Student: The target is a bacterial ribbon-helix-helix protein of the CopG family, and its site mixes greasy helical surface with charged side chains. How does a 65-residue minibinder cover the first without stranding the second away from water?

The target: MKTGTSPKTLRIPKDTIADIERVAKEKKTTFSKEANRRLANKGGSDTNYPLFLAKTQTIINLCFEGVRTGSEEPIKKAQEEERKLWTKIMTSSK

The starting binder: SDELEIVLIKLLKKIEKKLSPRIARIIKRILTKNYIMIKGLPDDKVRREAERKFMKGLIKIRKAI

Computed backbone of the complex, before any changes:
Amino acid sequence: MKTGTSPKTLRIPKDTIADIERVAKEKKTTFSKEANRRLANKGGSDTNYPLFLAKTQTIINLCFEGVRTGSEEPIKKAQEEERKLWTKIMTSSK
Amino acid sequence: SDELEIVLIKLLKKIEKKLSPRIARIIKRILTKNYIMIKGLPDDKVRREAERKFMKGLIKIRKAI
Repeated sequence: MKTGTSPKTLRIPKDTIADIERVAKEKKTTFSKEANRRLANKGGSDTNYPLFLAKTQTIINLCFEGVRTGSEEPIKKAQEEERKLWTKIMTSSK
Repeated sequence: SDELEIVLIKLLKKIEKKLSPRIARIIKRILTKNYIMIKGLPDDKVRREAERKFMKGLIKIRKAI
């Protein structure tokens, strides 16, 4: 019946979030600031949350377009953009 | 209290039923990862805004299926 996923298959993100929290405490800053610095483009922007939200909306809209049109191309773009976003968050602490 | 999670789970089931296995797998992975990132946001106001926008996106996808 349920061939779908569960959030449990994504345990790796929780470890990364915990690492961001640890680093934020060591730097005497906040998780938001540390996550923002990891999400920031090369300029170190204070707009990290708006940019993050915009990118997630773009990714979701690409999924919508793929479903609407039956085309895999928007889905593949969404997958690549998701990978970039996720990697940016994770690699800031590695 | 997880209305977003309920909507997500129902959408994932619909995706499994309506879309090809390949497309379903990719979309489910994307939606699940976005959900986890959003739930991990520390600022309550930012997290709630992200949840609201994500919910709107889920509804759009659901209607397109």

Tutor: Side chains have to match in both shape and polarity. Every structure and binding effect here is computed, not measured. Substitutions are always in the binder, and I label the target's residues as such.

Student: I30 in helix 2 packs against target C63, A78 and E82, while A50 in helix 3 grazes target L53. Does I30F+A50Y favour binding?

Tutor: It is predicted to disfavour it strongly. No reliable pose emerges, so new contacts are unknown. Either ring may be too bulky.

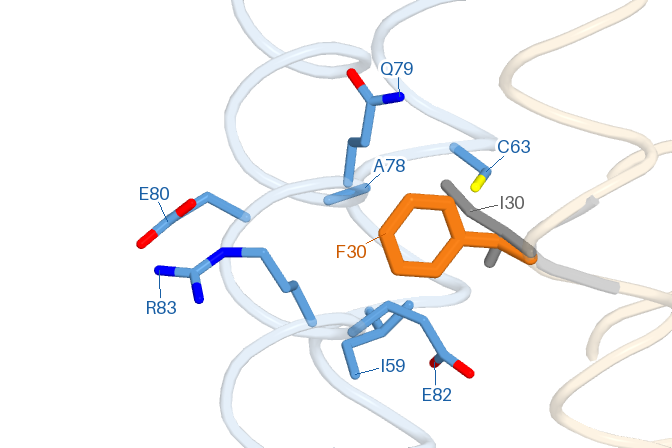
I30F overlaid on the earlier pose near target C63, A78 and E82, with the old side chain gray, the new one orange and target residues blue. Throughout, dashed lines are the polar contacts of just the one model drawn; some don't hold up in repeat predictions, and the text doesn't count them.

Student: Is E16N+A50W tighter or looser? E16 in helix 1 has no lasting target contact, and A50 again just brushes target L53.

Tutor: Much looser, by prediction. N16 stays free and W50 packs on target L53, but the binder shifts and K60 loses its hydrogen bond to target N61. The indole may wedge the helices apart.

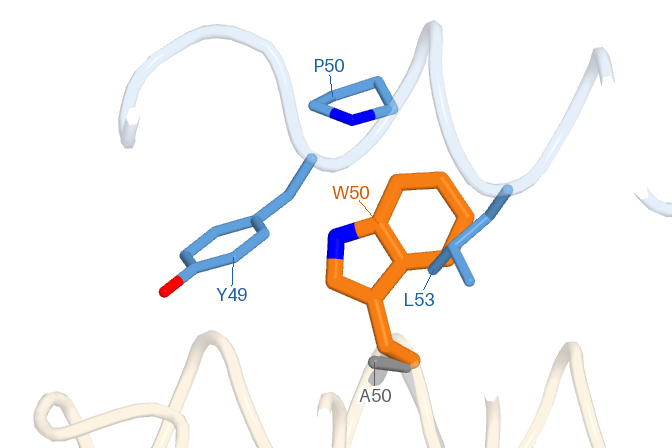
A50W near target Y49 and L53, with the old binder overlaid on the new pose.

Student: L31 in helix 2 skims target I60, and F54 in helix 3 rests on it. Should L31M+F54E enhance or reduce affinity?

Tutor: It is expected to reduce it. In a different pose, M31 packs on target I60 and E54 makes no stable contact. A carboxylate is probably a poor cover for that hydrocarbon patch.

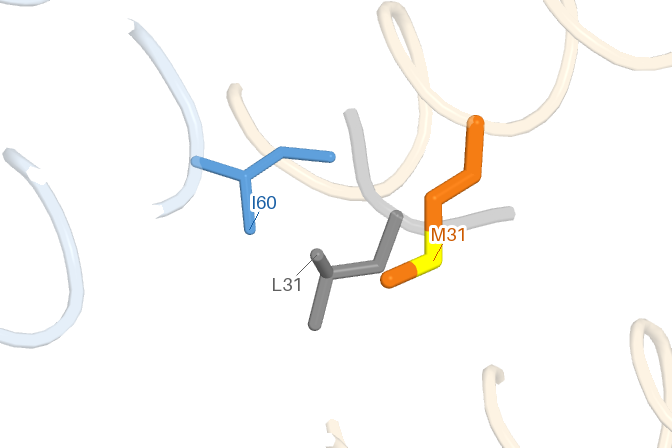
L31M beside target I60.

Student: Would you keep L41H+K60I? Loop residue L41 lies against target Y49; K60 in helix 3 hydrogen-bonds to target N61 and leans on target F64.

Tutor: Drop it; predicted binding suffers badly, with no trustworthy pose. Histidine makes a greasy contact more polar and isoleucine cannot supply that hydrogen bond, so either could matter.

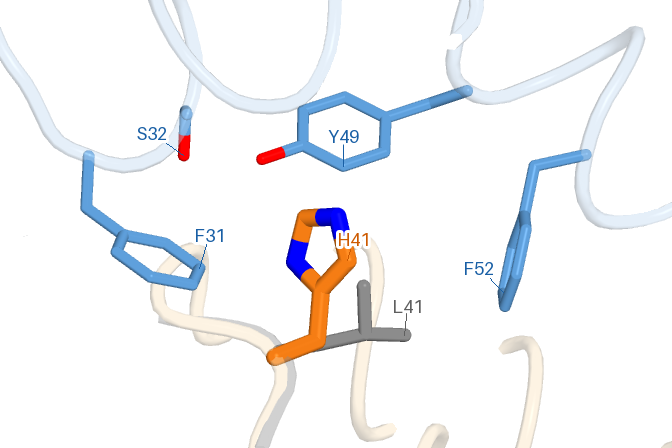
L41H overlaid on the earlier pose near target Y49 and F52.

Student: How does L19V+I23L bind? Loop residue L19 hardly reaches target V67, and I23 in helix 2 meets target E72 and I75.

Tutor: More weakly than the current lead, in the model. V19 remains peripheral and L23 adds target G70, while I30 loses target E82. Other contacts appear too, so the decline has no clear explanation.

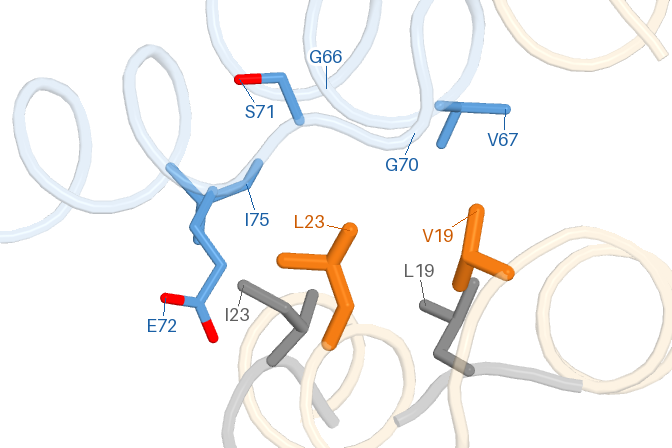
L19V and I23L near target V67, G70, E72 and I75.

Student: K28 in helix 2 holds nothing on the target, and I61 in helix 3 packs on target F64. Does K28L+I61V favour binding?

Tutor: The prediction is strongly unfavourable. L28 makes no contact and V61 still meets target F64, but the pose moves. Losing a methyl may loosen the packing, or losing the surface charge may matter.

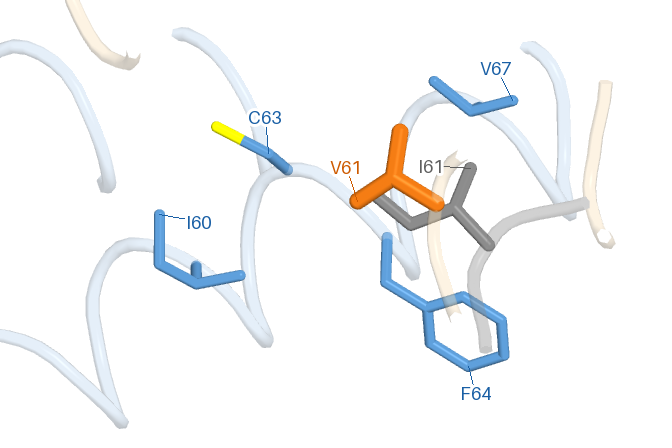
I61V near target I60, C63, F64 and V67.

Student: Is I27L+M55G tighter or looser? I27 in helix 2 touches target I75; M55 in helix 3 has no steady partner there.

Tutor: Tighter, as modelled, so this becomes the current lead. L27 reaches target C63 as well as I75, and G55 stays clear. The pose shifts, bringing K33 onto target E82 and I36 onto target W86, though K60 loses its hydrogen bond. Leucine's branching may fit this hydrophobic patch better, but G55 could contribute.

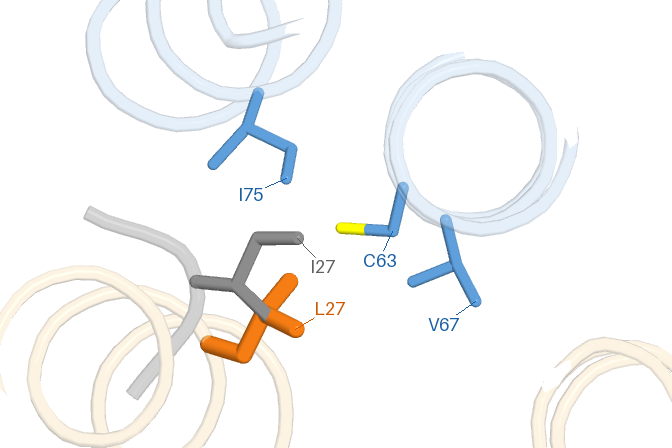
I27L near target C63, V67 and I75.

Student: In helix 3, K53 now packs on target L53 and K60 on target F64. Is K53R+K60R enhancing or reducing?

Tutor: Expected to be reducing. Both arginines keep those partners, and R60 hydrogen-bonds to target N61, yet helix 2 loses contacts with target T56, E82 and W86. The larger groups may gain locally at the other helix's expense.

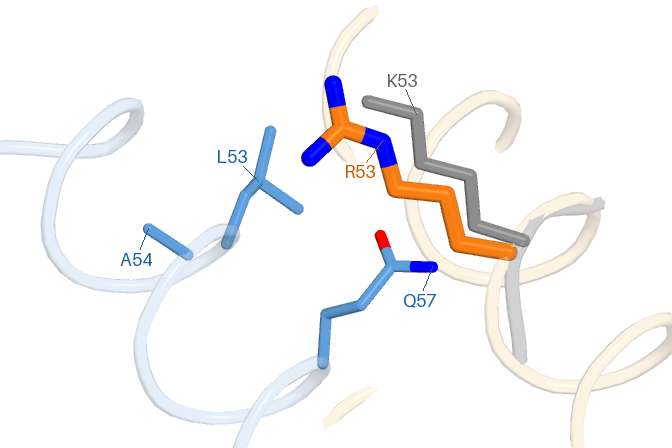
K53R near target L53 and Q57.

Student: Keep or drop Y35F+V46H? Y35 in helix 2 lacks a regular target contact, and V46 in helix 3 sits against target Y49.

Tutor: Keep it; predicted binding improves, and both substitutions join the current lead. H46 packs on and hydrogen-bonds to target D46 and Y49, the latter through a backbone bond. Binder E49 also hydrogen-bonds to target Y49. Imidazole plausibly suits this polar edge, although F35, still without contacts, could help indirectly.

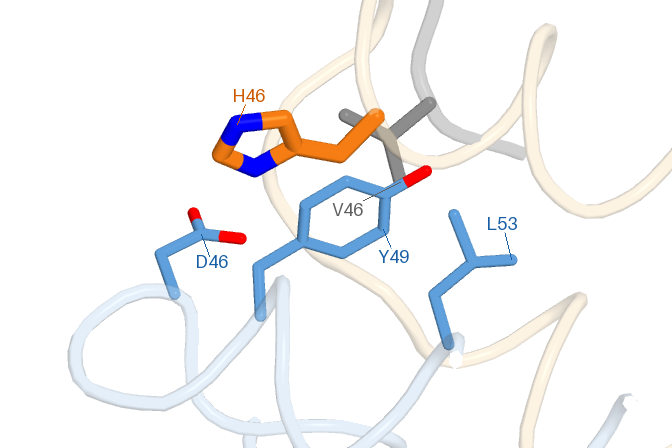
V46H near target D46 and Y49.

Student: In helix 2, I26 touches target I75 and Q79. K33 hydrogen-bonds to target R11's backbone and lies along target E82 and W86. How does I26M+K33R bind?

Tutor: About as the current lead does, by prediction, so the lead stands. M26 adds target E72, while R33 trades the backbone bond for a salt bridge to target E82. That exchange may roughly balance.

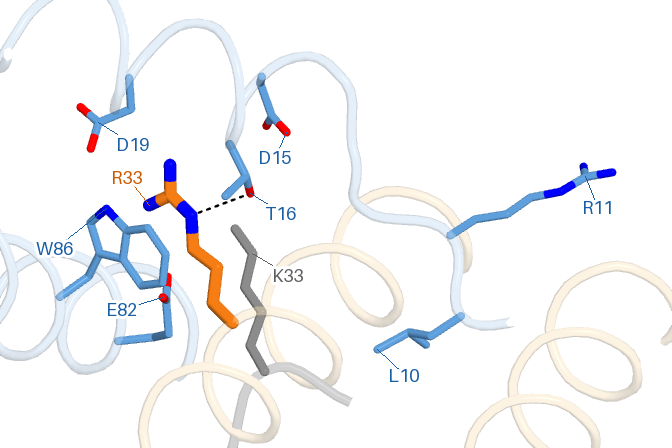
K33R near target R11, E82 and W86.

Student: Does D44P+K53R favour binding? D44, early in helix 3, has no persistent target contact, and K53 rests on target L53.

Tutor: It is predicted to make little difference. P44 stays free and R53 adds target Q57. Arginine seems tolerable here, which casts suspicion on K60R in the earlier pair, though the backgrounds differ.

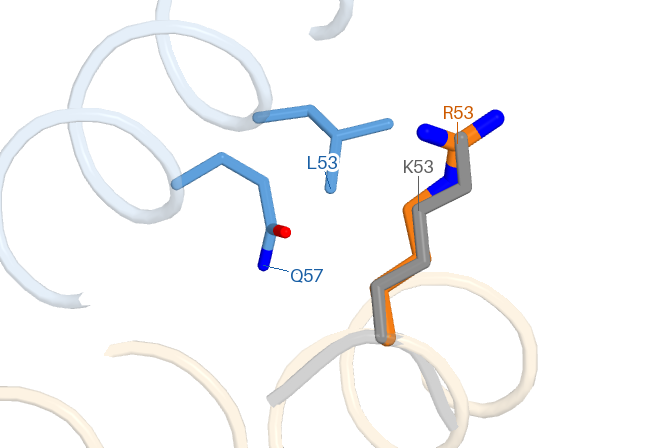
K53R beside target L53 and Q57.

Student: E5 in helix 1 brushes target S6 and K8, and L41 packs on target Y49 and F52. Is E5L+L41F tighter or looser?

Tutor: Far looser in the prediction, with no dependable pose. Both rings tried at 41 accompany this result, suggesting that leucine's shape matters, but neither comes alone.

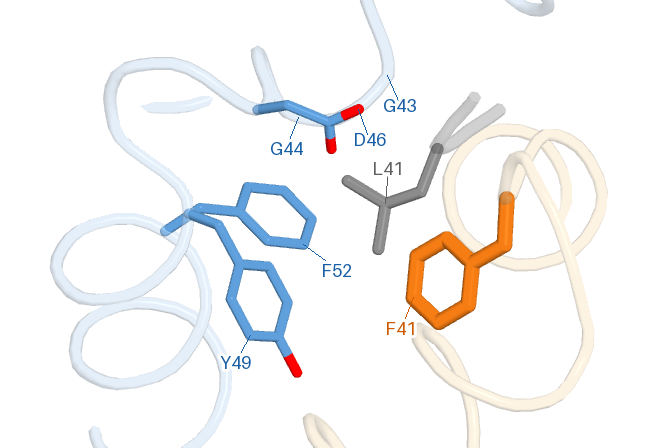
L41F overlaid on the earlier pose near target Y49 and F52.

Student: N34 in helix 2 grazes target T56, I59, I60 and E82; H46 bonds to target D46 and Y49. Is N34D+H46E enhancing or reducing?

Tutor: Expected to be neither. D34 sits near the like-charged target E82, and E46 loses target D46 but keeps its packing and backbone bond with target Y49. So histidine's bond to the aspartate looks dispensable.

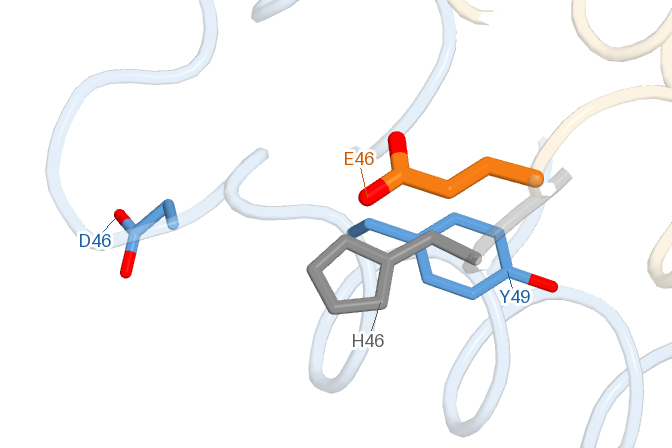
H46E near target D46 and Y49.

Student: Would you keep K53S+K60F? The lysines lean on target L53 and F64, respectively.

Tutor: Either way; predicted binding hardly moves, and the current lead stays. In a shifted pose, S53 hydrogen-bonds to target Q57 and F60 packs on target F64. Neither positive charge appears essential.

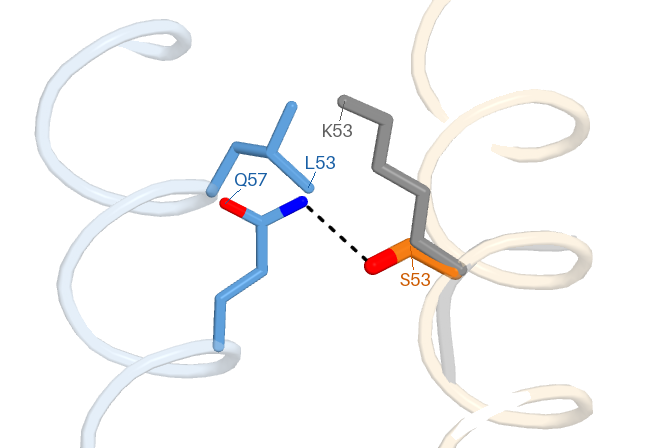
K53S near target L53 and Q57, with the old binder overlaid on the new pose.

Student: In helix 3, E49 packs on and hydrogen-bonds to target Y49, and A64 touches target F64 and R68. How does E49W+A64Q bind?

Tutor: More weakly, as computed. W49 moves to target L53, Q64 adds target V67, and H46 loses its backbone bond. Giving up both hydrogen bonds to target Y49 probably outweighs the added packing.

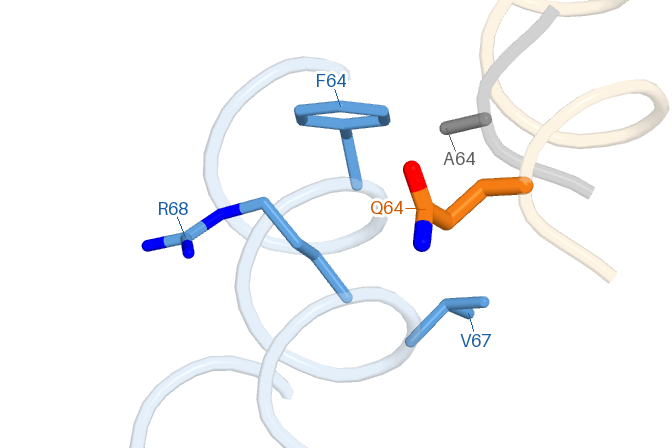
A64Q near target F64, V67 and R68.

Student: Does I9S+A50V favour binding? I9 in helix 1 stays off the target, while A50 lightly touches target Y49 and L53.

Tutor: It heavily disfavours predicted binding. S9 makes no contact and V50 packs on both residues, but I38 loses target F52, L41 loses target Y49, and H46 loses its backbone bond. Even valine may crowd this spot, though serine could also weaken the binder's fold.

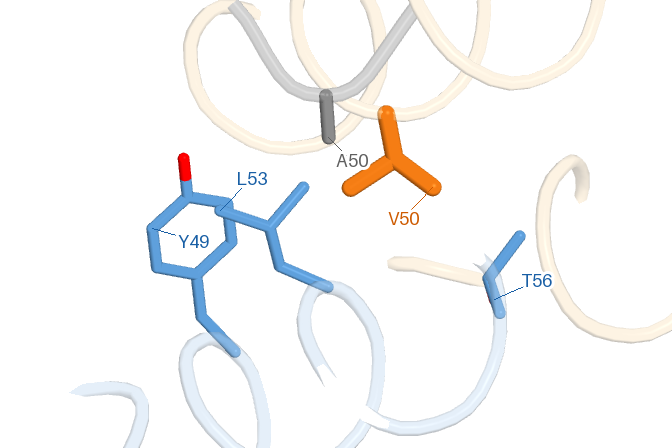
A50V near target Y49, L53 and T56.

Student: M37 in helix 2 nestles among target F52, L85, W86 and I89, and H46 engages target D46 and Y49. Is M37H+H46L tighter or looser?

Tutor: Predicted to be much looser. The pose shifts, H37 loses target L85, and L46 retains only packing on target Y49. Burying a polar ring in that greasy pocket is probably costly, and the lost hydrogen bonds may add to it.

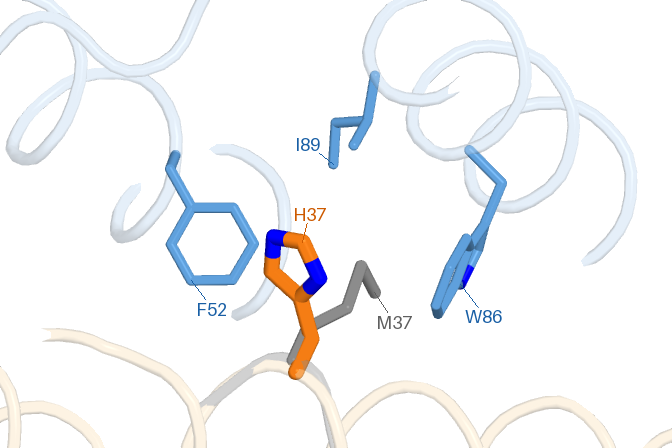
M37H near target F52, W86 and I89, with the old binder overlaid on the new pose.

Student: In helix 1, E5 skims target S6 and K8, and K17 has no firm target contact. Is E5R+K17R enhancing or reducing?

Tutor: Expected to be neither. Neither arginine settles on the target, so these positions probably matter little to the interface.

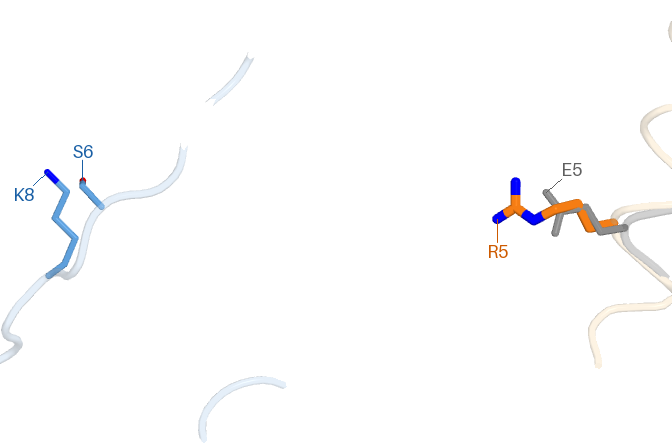
E5R near target S6 and K8.

Student: Which design is best overall?

Tutor: The one carrying I27L+M55G and Y35F+V46H, which has a confidently modelled interface and is predicted to bind far better than the start.

Its sequence: SDELEIVLIKLLKKIEKKLSPRIARILKRILTKNFIMIKGLPDDKHRREAERKFGKGLIKIRKAI

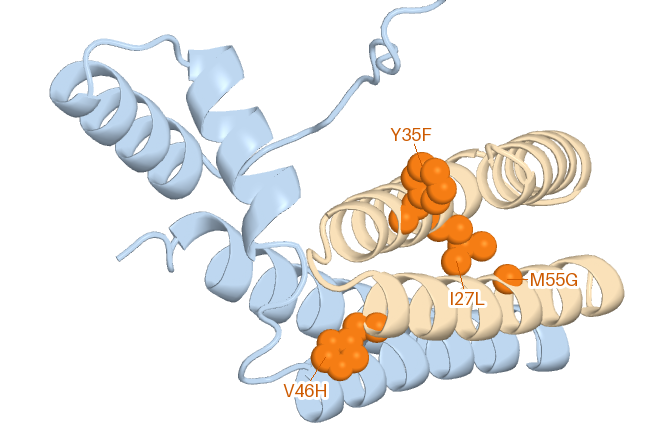
The final complex, with the target pale blue, the binder pale orange and side chains that differ from the start as orange spheres.

Student: So what does this target want?

Tutor: The predictions favour hydrophobic packing from helices 2 and 3 and their connecting loop. L27 and I30 cover target C63, I75 and A78; M37 fills the pocket of target F52, L85, W86 and I89; L41 meets target Y49 and F52; and F54 and I61 cover target I60 and F64.

At the edges, they favour polar groups: histidine or glutamate at binder 46 and glutamate at 49, around target Y49, with R22 pairing with target E72. Binder 53 and 60 allow some variety.

Since substitutions come in pairs, the cautions are inferences: avoid anything larger than alanine at 50, rings at 30 or 41, polar groups at 37 or 54, and shortening I61. The predictions favour a snug fit over extra bulk that displaces neighbouring contacts.